Biochemist: The site on this phage protein is crowded with acidic side chains, with basic and hydrophobic ones among them. An antibody Fv has to cover that surface without stranding charges away from water.
The target: MLKTFIKRPVKVQAIQFTAENKDAVYSWARTVQSNVYHDRDIEESPILRIPTLEGEMVCLIGDYLIVEPFPTDWRKLYPCKKSIFEQSYDIAESSIQ
The starting Fv: VH: QVQLQQSGADLVRPGASVKLSCTASGFSIENSDMHWVKQRPEQGLEWIGRILPRKGKTKYAPKFQDKATLTADTSSNTAYLQLSSLTSEDTAVYYCGRNPPLDSWGQGTTLTVSS VL: DIVMTQSQKLMSTSVGDRVSITCKASQIVSNKVAWYQQKPGQSPKPLIYLASNRFTGVPDRFTGSGSGTDFTLTINNVQSDDLADYFCLQNYNDPYTFGAGTKLELK

In silico complex, binder last:
Amino acid sequence: MLKTFIKRPVKVQAIQFTAENKDAVYSWARTVQSNVYHDRDIEESPILRIPTLEGEMVCLIGDYLIVEPFPTDWRKLYPCKKSIFEQSYDIAESSIQ
Amino acid sequence: QVQLQQSGADLVRPGASVKLSCTASGFSIENSDMHWVKQRPEQGLEWIGRILPRKGKTKYAPKFQDKATLTADTSSNTAYLQLSSLTSEDTAVYYCGRNPPLDSWGQGTTLTVSS
Amino acid sequence: DIVMTQSQKLMSTSVGDRVSITCKASQIVSNKVAWYQQKPGQSPKPLIYLASNRFTGVPDRFTGSGSGTDFTLTINNVQSDDLADYFCLQNYNDPYTFGAGTKLELK
């Protein structure tokens, strides 16, 4: 008896990591998860390195940094590719955090 | 659990080319940097280079610029090291690693170049 | 290229001792130094990253310190299982470069 269910939507907090806000995002990210660190990619572009449940992930310029809605431990942040984020999320109607 | 599984030992003749593989499980290489390191008993550990699979971009240590080619296939979650124009100096153990600093290492692939 | 120098190639010790292994960079590398343990026939095992942070599962008797150019891996209360080669890595600039290693053995 297989049944079909629809999962309730969950609001998340996220910020896009850009060249313009990179320092502010880095500072904020470390207040949420203290072992986030900054680096540069092969082309010398700024990146963040984020320890996650999937291991350490890169957050490139253009990517979104998402706050886990149901964290199980200290790993509260994960990066999401711009294209995937924009396919998967819409801004909430009120635009209030 | 993160794991990097490398291809098995290989014996090749001088002048040939070889392609070593490193398959990841427990994470997607598209979200990471992938690195390659050469180890010989008397010369220690030498960083060959890295690849950013999401962009397909590579960077090599100058010593390996004309020796090594790094590629990646995100669909099979596998990074590759191709070594060309093999000589006895290429006899070594080769490791793949994930991310800086190199927080996970493969088990190593022994390459022997012999007449 | 940045040269990472481990001046001691071999250190003899006893179980229970405190050992310090040093690594000096030829130029400033901030805190972008990692430490690895390697036993014969095995791949390197990550110990320390960013000069002083332990990787998950590394016993707290392993500590890292230093910044800039001078870095130290300290092993407190050495166990027989700690007898291995130890080497540093700088990941501040490409190419990444490794120290030549320090072998820790029993007296």

Structural biologist: Every structure and binding outcome here is a computer prediction, with no experiment behind it. Numbering runs sequentially along each chain, not by an antibody scheme.

Biochemist: The first candidate is heavy-chain K55F+D103R. K55 forms salt bridges with target D41 and E43, while D103 sits near the like-charged target E56. Stronger binder, weaker, or no change?

Structural biologist: Weaker, by prediction, so the starting design stays. No reliable pose emerges. Losing the lysine's salt bridges may contribute.

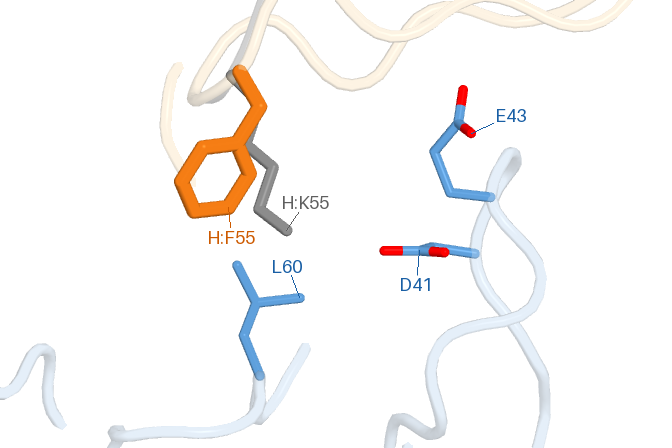
Heavy-chain K55F near target D41, E43 and L60, with the old side chain gray, the new one orange and target residues blue. These views use one predicted model apiece and draw its polar contacts as dashes; only those that persist from model to model count as bonds in the text.

Biochemist: Heavy-chain R54 lies against target L60 and K81 and pairs with D63; heavy-chain N99 hydrogen-bonds to the target's E56 backbone. After R54P+N99A, how well does it bind?

Structural biologist: Probably less well, the prediction says, so we keep the start. The pose is uncertain, but proline cannot supply arginine's reach or charge.

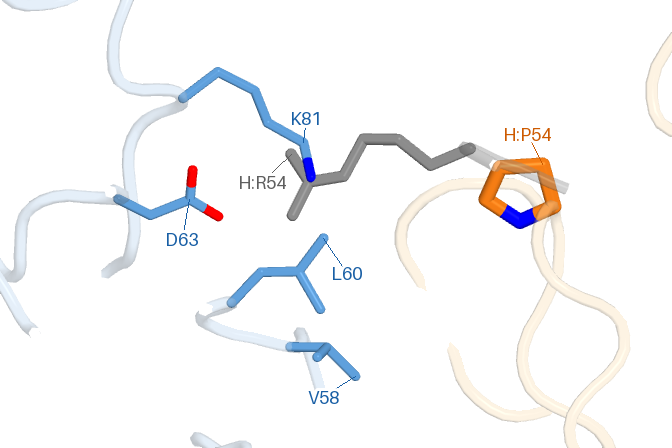
Heavy-chain R54P beside target V58, L60, D63 and K81.

Biochemist: Say we introduce heavy-chain T58S+P100G. T58 grazes target I42; P100, in CDR-H3, rests on target R49 and hydrogen-bonds through its backbone to Y37. Gain, loss, or no real change?

Structural biologist: A predicted gain, making this the best design so far. S58 still grazes I42. The G100 backbone bonds to target E56 instead, and heavy-chain N99 packs there too, though heavy-chain K57 loses its salt bridge to target E43. Glycine may let the loop settle against E56.

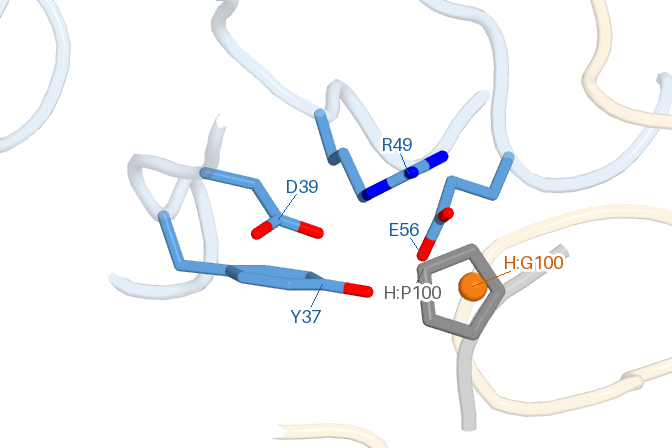
Heavy-chain P100G among target Y37, D39, R49 and E56.

Biochemist: Heavy-chain S32 lightly brushes target E56 and V58, as heavy-chain I51 does target I42. What does S32Y+I51L do to binding?

Structural biologist: It weakens predicted binding and is dropped. Y32 packs along target E54 through M57 and hydrogen-bonds to E54, while L51 stays peripheral. Light-chain K32 loses its bond to the target's H38 backbone, so the bulky ring may shift the fit.

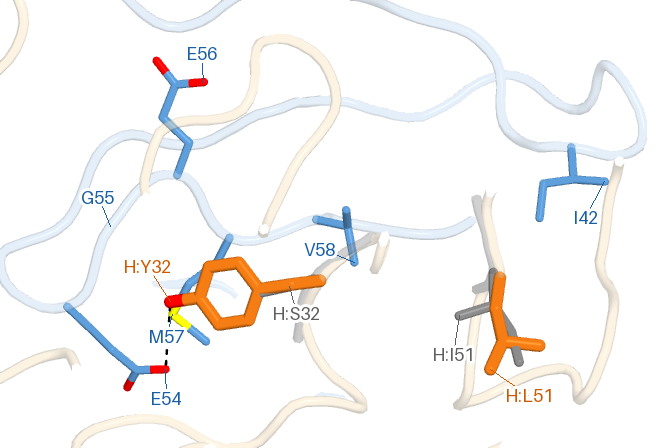
Heavy-chain S32Y+I51L with target I42 and E54 through V58.

Biochemist: Heavy-chain R54 pairs with target D63, and the heavy-chain G100 backbone bonds to target E56. Briefly, what is the expected effect of R54M+G100E?

Structural biologist: It is expected to diminish binding greatly, so neither mutation stays. The Fv cannot be placed with confidence. Removing a positive charge and adding a negative one plausibly suits this acidic site poorly.

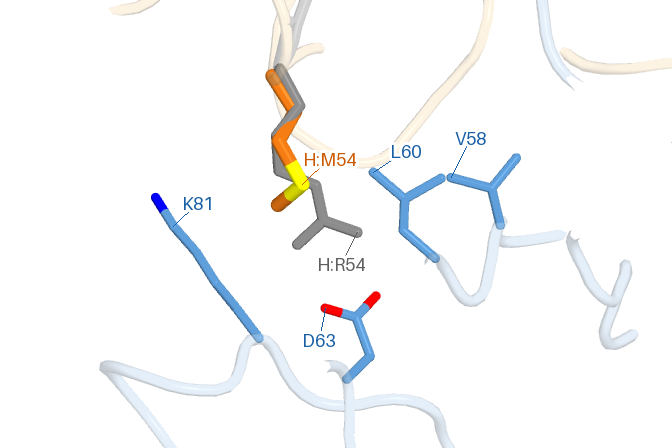
Heavy-chain R54M, laid onto the earlier design's pose, near target V58, L60, D63 and K81.

Biochemist: Heavy-chain N99 packs against target E56 and bonds to its backbone. Light-chain K32 bonds to the target's H38 backbone and pairs with D39. Is N99G+K32R stronger, weaker, or unchanged?

Structural biologist: Much stronger in the prediction, and now the best design so far. R32 keeps the lysine's contacts. G99 only skims target R49 and E56, while heavy-chain R98 gains packing on target G55 and heavy-chain K59 loses a salt bridge to target E44. A more pliable CDR-H3 may help, but I cannot divide the credit.

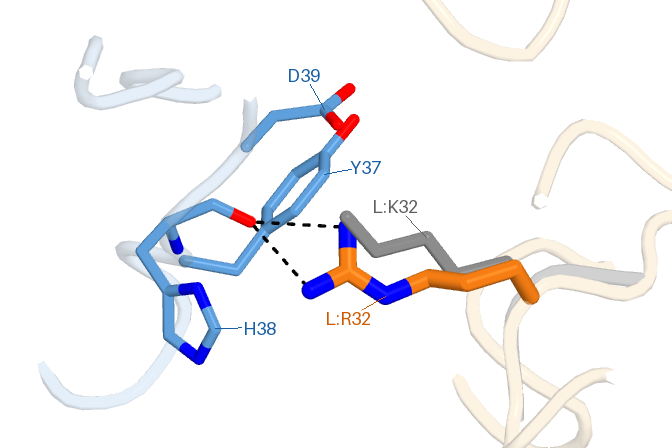
Light-chain K32R beside target Y37, H38 and D39.

Biochemist: Heavy-chain G100 bonds to target E56, and light-chain R32 holds target H38 and D39. How well does it bind after G100E+R32H?

Structural biologist: Probably far less well, going by the model, so both are discarded. The E100 backbone bonds to target Y37 and E56, and the residue packs on R49, but H32 makes no lasting contact. Histidine, shorter and mostly neutral, seems a poor partner for D39.

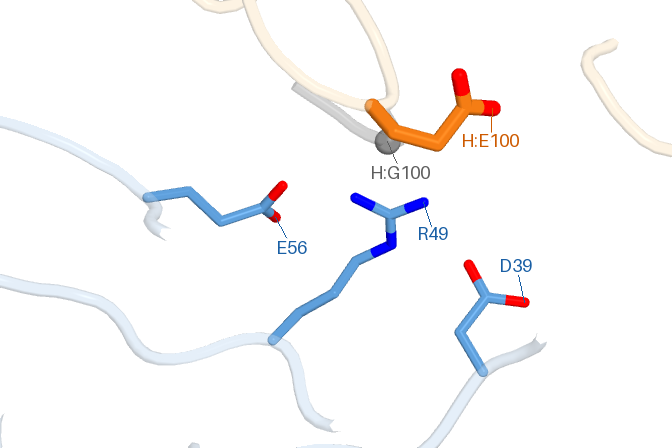
Heavy-chain G100E among target D39, R49 and E56.

Biochemist: Suppose we make heavy-chain R54Y+S58L. R54 spans target L60, D63 and K81; S58 skims target I42. Gain, loss, or neither?

Structural biologist: A large predicted loss, so we leave it. Y54 packs against the same residues and hydrogen-bonds to D63, and L58 remains marginal. Heavy-chain K57 regains target E43, but heavy-chain K55 loses its salt bridges to target D41 and E43. Neutral contacts apparently replace these charge pairs poorly.

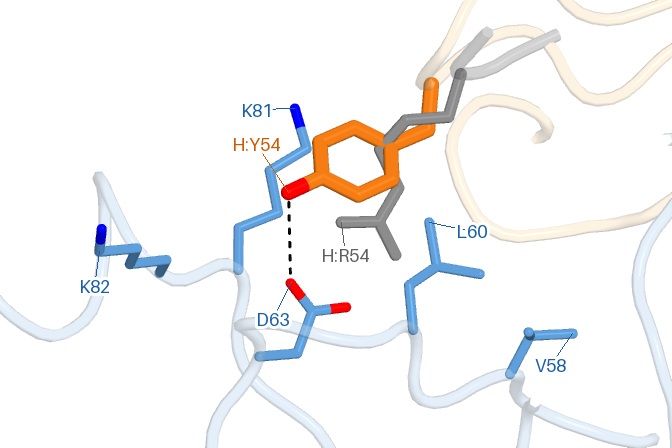
Heavy-chain R54Y with target V58, L60, D63, K81 and K82.

Biochemist: In CDR-H1, heavy-chain E30 pairs with target K81, while N31 packs on target M57 and bonds backbone to backbone with V58. What does E30K+N31S do?

Structural biologist: Nothing notable: predicted binding holds steady, and the best design so far stands. K30 has no stable partner, while S31 preserves the asparagine's contacts. The K81 salt bridge looks dispensable, and a backbone bond needs no particular side chain.

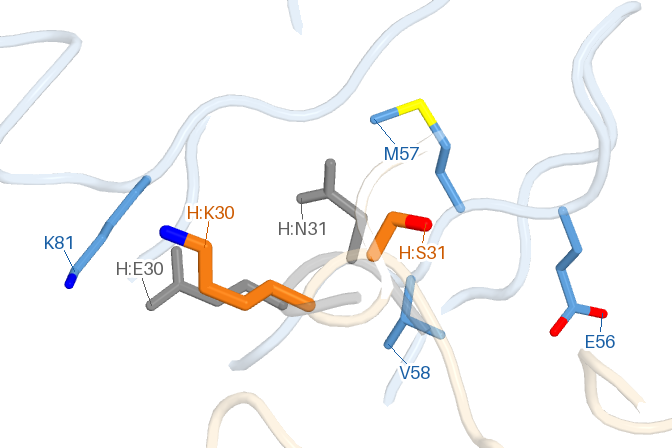
Heavy-chain E30K+N31S near target E56, M57, V58 and K81.

Biochemist: Heavy-chain K55 bridges target D41 and E43; heavy-chain G99 hardly touches target R49 and E56. What should we expect from K55M+G99K?

Structural biologist: Sharply diminished binding is expected, and it is not kept. There is no dependable pose to inspect. Methionine lacks the charge for the acidic pair, and lysine may crowd CDR-H3.

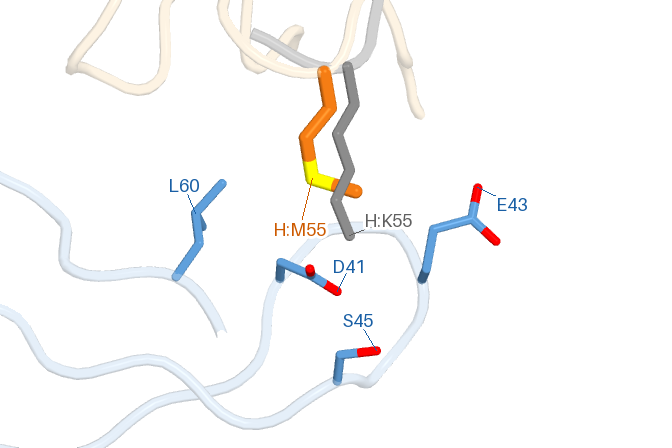
Heavy-chain K55M near target D41, E43, S45 and L60.

Biochemist: Heavy-chain D33 pairs with target R49, and heavy-chain G100 bonds to target E56. Where does D33E+G100R fall: stronger, weaker, or no change?

Structural biologist: Much weaker, as modelled, so it is set aside. E33 keeps its salt bridge. R100 pairs with target D39, but its backbone bond moves to Y37, and it presses against the positive R49. Repulsion and bulk may outweigh the new pairing.

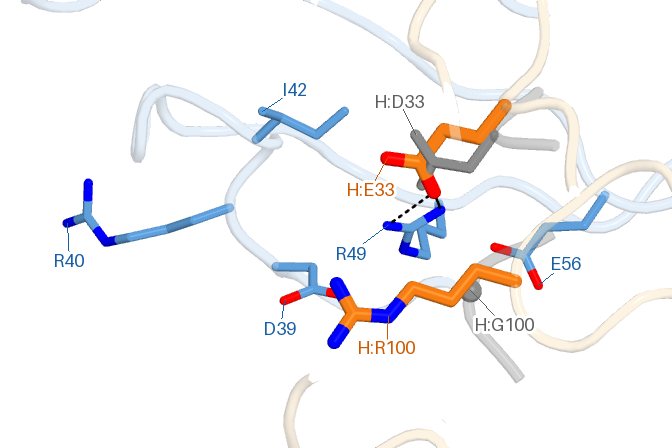
Heavy-chain D33E+G100R with target D39, R40, I42, R49 and E56.

Biochemist: Heavy-chain L52 rests on target D41, and heavy-chain R54 pairs with target D63. After L52F+R54Y, how well does it bind?

Structural biologist: The prediction is far less well, so neither carries forward. F52 covers target D41 and I42. Y54 lies on target V58 and L60 without engaging D63, and heavy-chain E30 loses target K81. Both R54Y candidates do poorly, which suggests the arginine matters, though each has a second mutation.

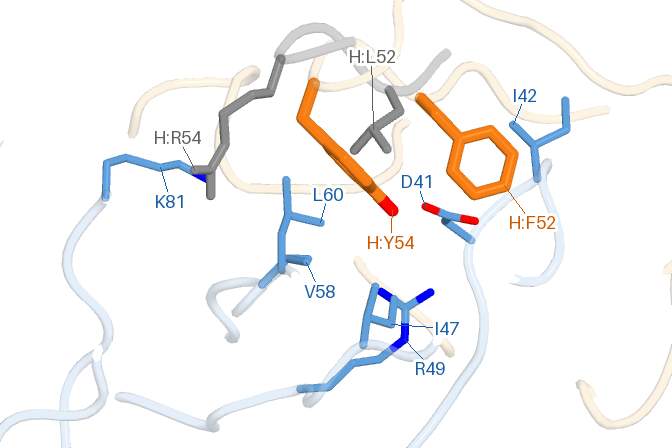
Heavy-chain L52F+R54Y with target D41, I42, I47, R49, V58, L60 and K81.

Biochemist: Say we combine heavy-chain G100L with light-chain Y49S. G100 bonds to target E56, and Y49, a framework residue, packs against target Y37. Gain, loss, or no real change?

Structural biologist: A large computed loss, and we discard it. L100 packs on target R49 and bonds to Y37 rather than E56, much as proline does. S49 no longer holds on to the target. Either the altered loop or the missing ring could be responsible.

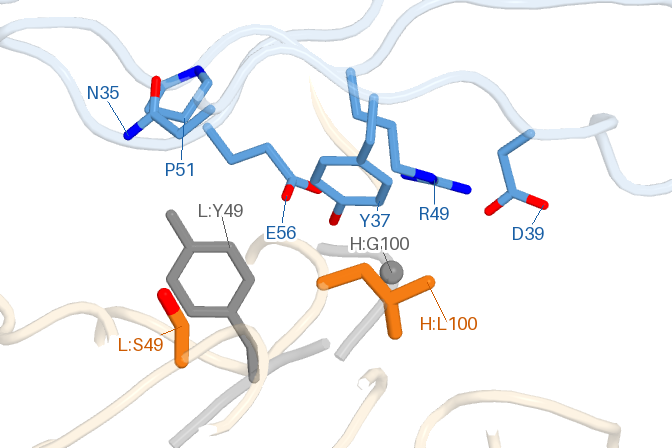
Heavy-chain G100L and light-chain Y49S with target N35, Y37, D39, R49, P51 and E56.

Biochemist: Heavy-chain D103 now hydrogen-bonds to the target's E56 backbone; light-chain V33 has no steady target contact. What does D103E+V33A do to binding?

Structural biologist: It strengthens predicted binding, giving a new best design so far. E103 keeps that bond and packs on target G55 and E56, despite the like charge; A33 stays off the target. Heavy-chain R98 gains a bond to the E56 backbone and light-chain Y92 one to target R40, though light-chain R32 loses its D39 salt bridge. Glutamate's extra reach may improve the fit.

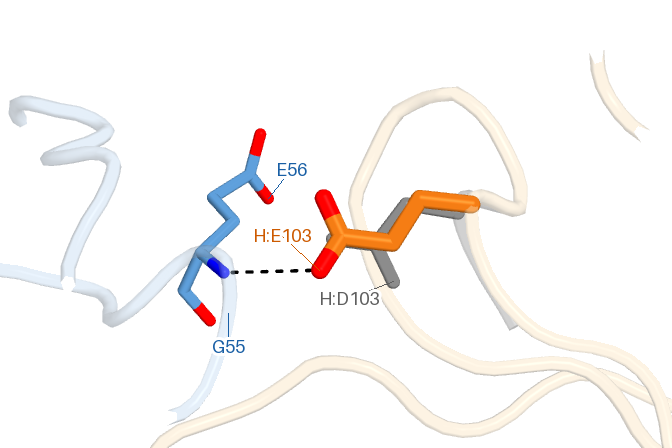
Heavy-chain D103E beside target G55 and E56.

Biochemist: Heavy-chain S32 and E103 both bond to the target's E56 backbone, with E103 also packing on G55 and E56. In short, what is expected of S32D+E103L?

Structural biologist: Greatly diminished binding is expected, so it is dropped. D32 pairs with target R49 but sits near the negative E56, and L103 merely packs on E56. Heavy-chain N31 loses target M57 and V58, and heavy-chain R98 its bond to target E54. Disrupted bonding to this stretch of backbone is a likely cause.

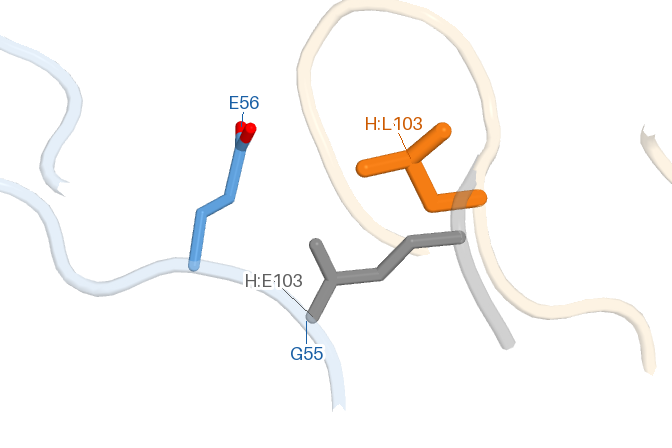
Heavy-chain E103L beside target G55 and E56.

Biochemist: Which design is best overall?

Structural biologist: The one with heavy-chain T58S+N99G+P100G+D103E and light-chain K32R+V33A. It is predicted to bind far better than the start, with a confidently modelled interface.
Its sequence: VH: QVQLQQSGADLVRPGASVKLSCTASGFSIENSDMHWVKQRPEQGLEWIGRILPRKGKSKYAPKFQDKATLTADTSSNTAYLQLSSLTSEDTAVYYCGRGGPLESWGQGTTLTVSS VL: DIVMTQSQKLMSTSVGDRVSITCKASQIVSNRAAWYQQKPGQSPKPLIYLASNRFTGVPDRFTGSGSGTDFTLTINNVQSDDLADYFCLQNYNDPYTFGAGTKLELK

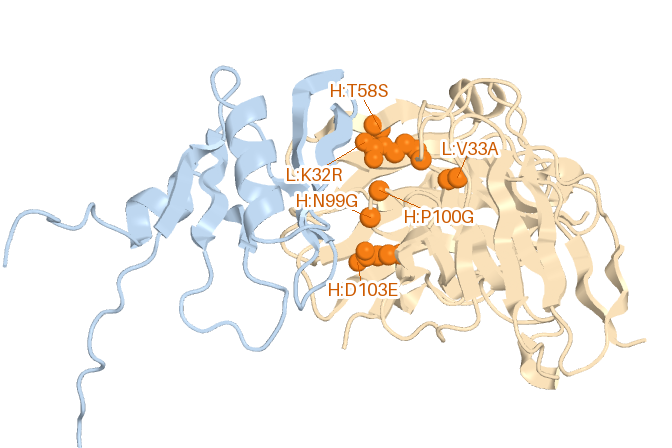
The final complex, with the target pale blue, the binder pale orange and side chains that differ from the start as orange spheres.

Biochemist: So what does this target want from a binder?

Structural biologist: The mutations come in pairs, so single-position advice is inference. The predictions favor positive side chains in CDR-H2: heavy-chain R54 for target D63, and K55 for target D41 and E43. Heavy-chain D33 supplies an acid for target R49.

They also favor hydrogen bonds to the target backbone from E54 to V58, made by heavy-chain N31, S32, R98, G100 and E103, with glycines at heavy-chain 99 and 100 apparently letting the loop fit. On the light chain, they favor arginine at 32 for the target's H38 backbone, with Y49 and L50 retained for target Y37.

Heavy-chain 30 and 31 look tolerant. Avoid neutralizing heavy-chain 54 or 55, putting large side chains at heavy-chain 99 or 100, or placing bulk or an acid at heavy-chain 32.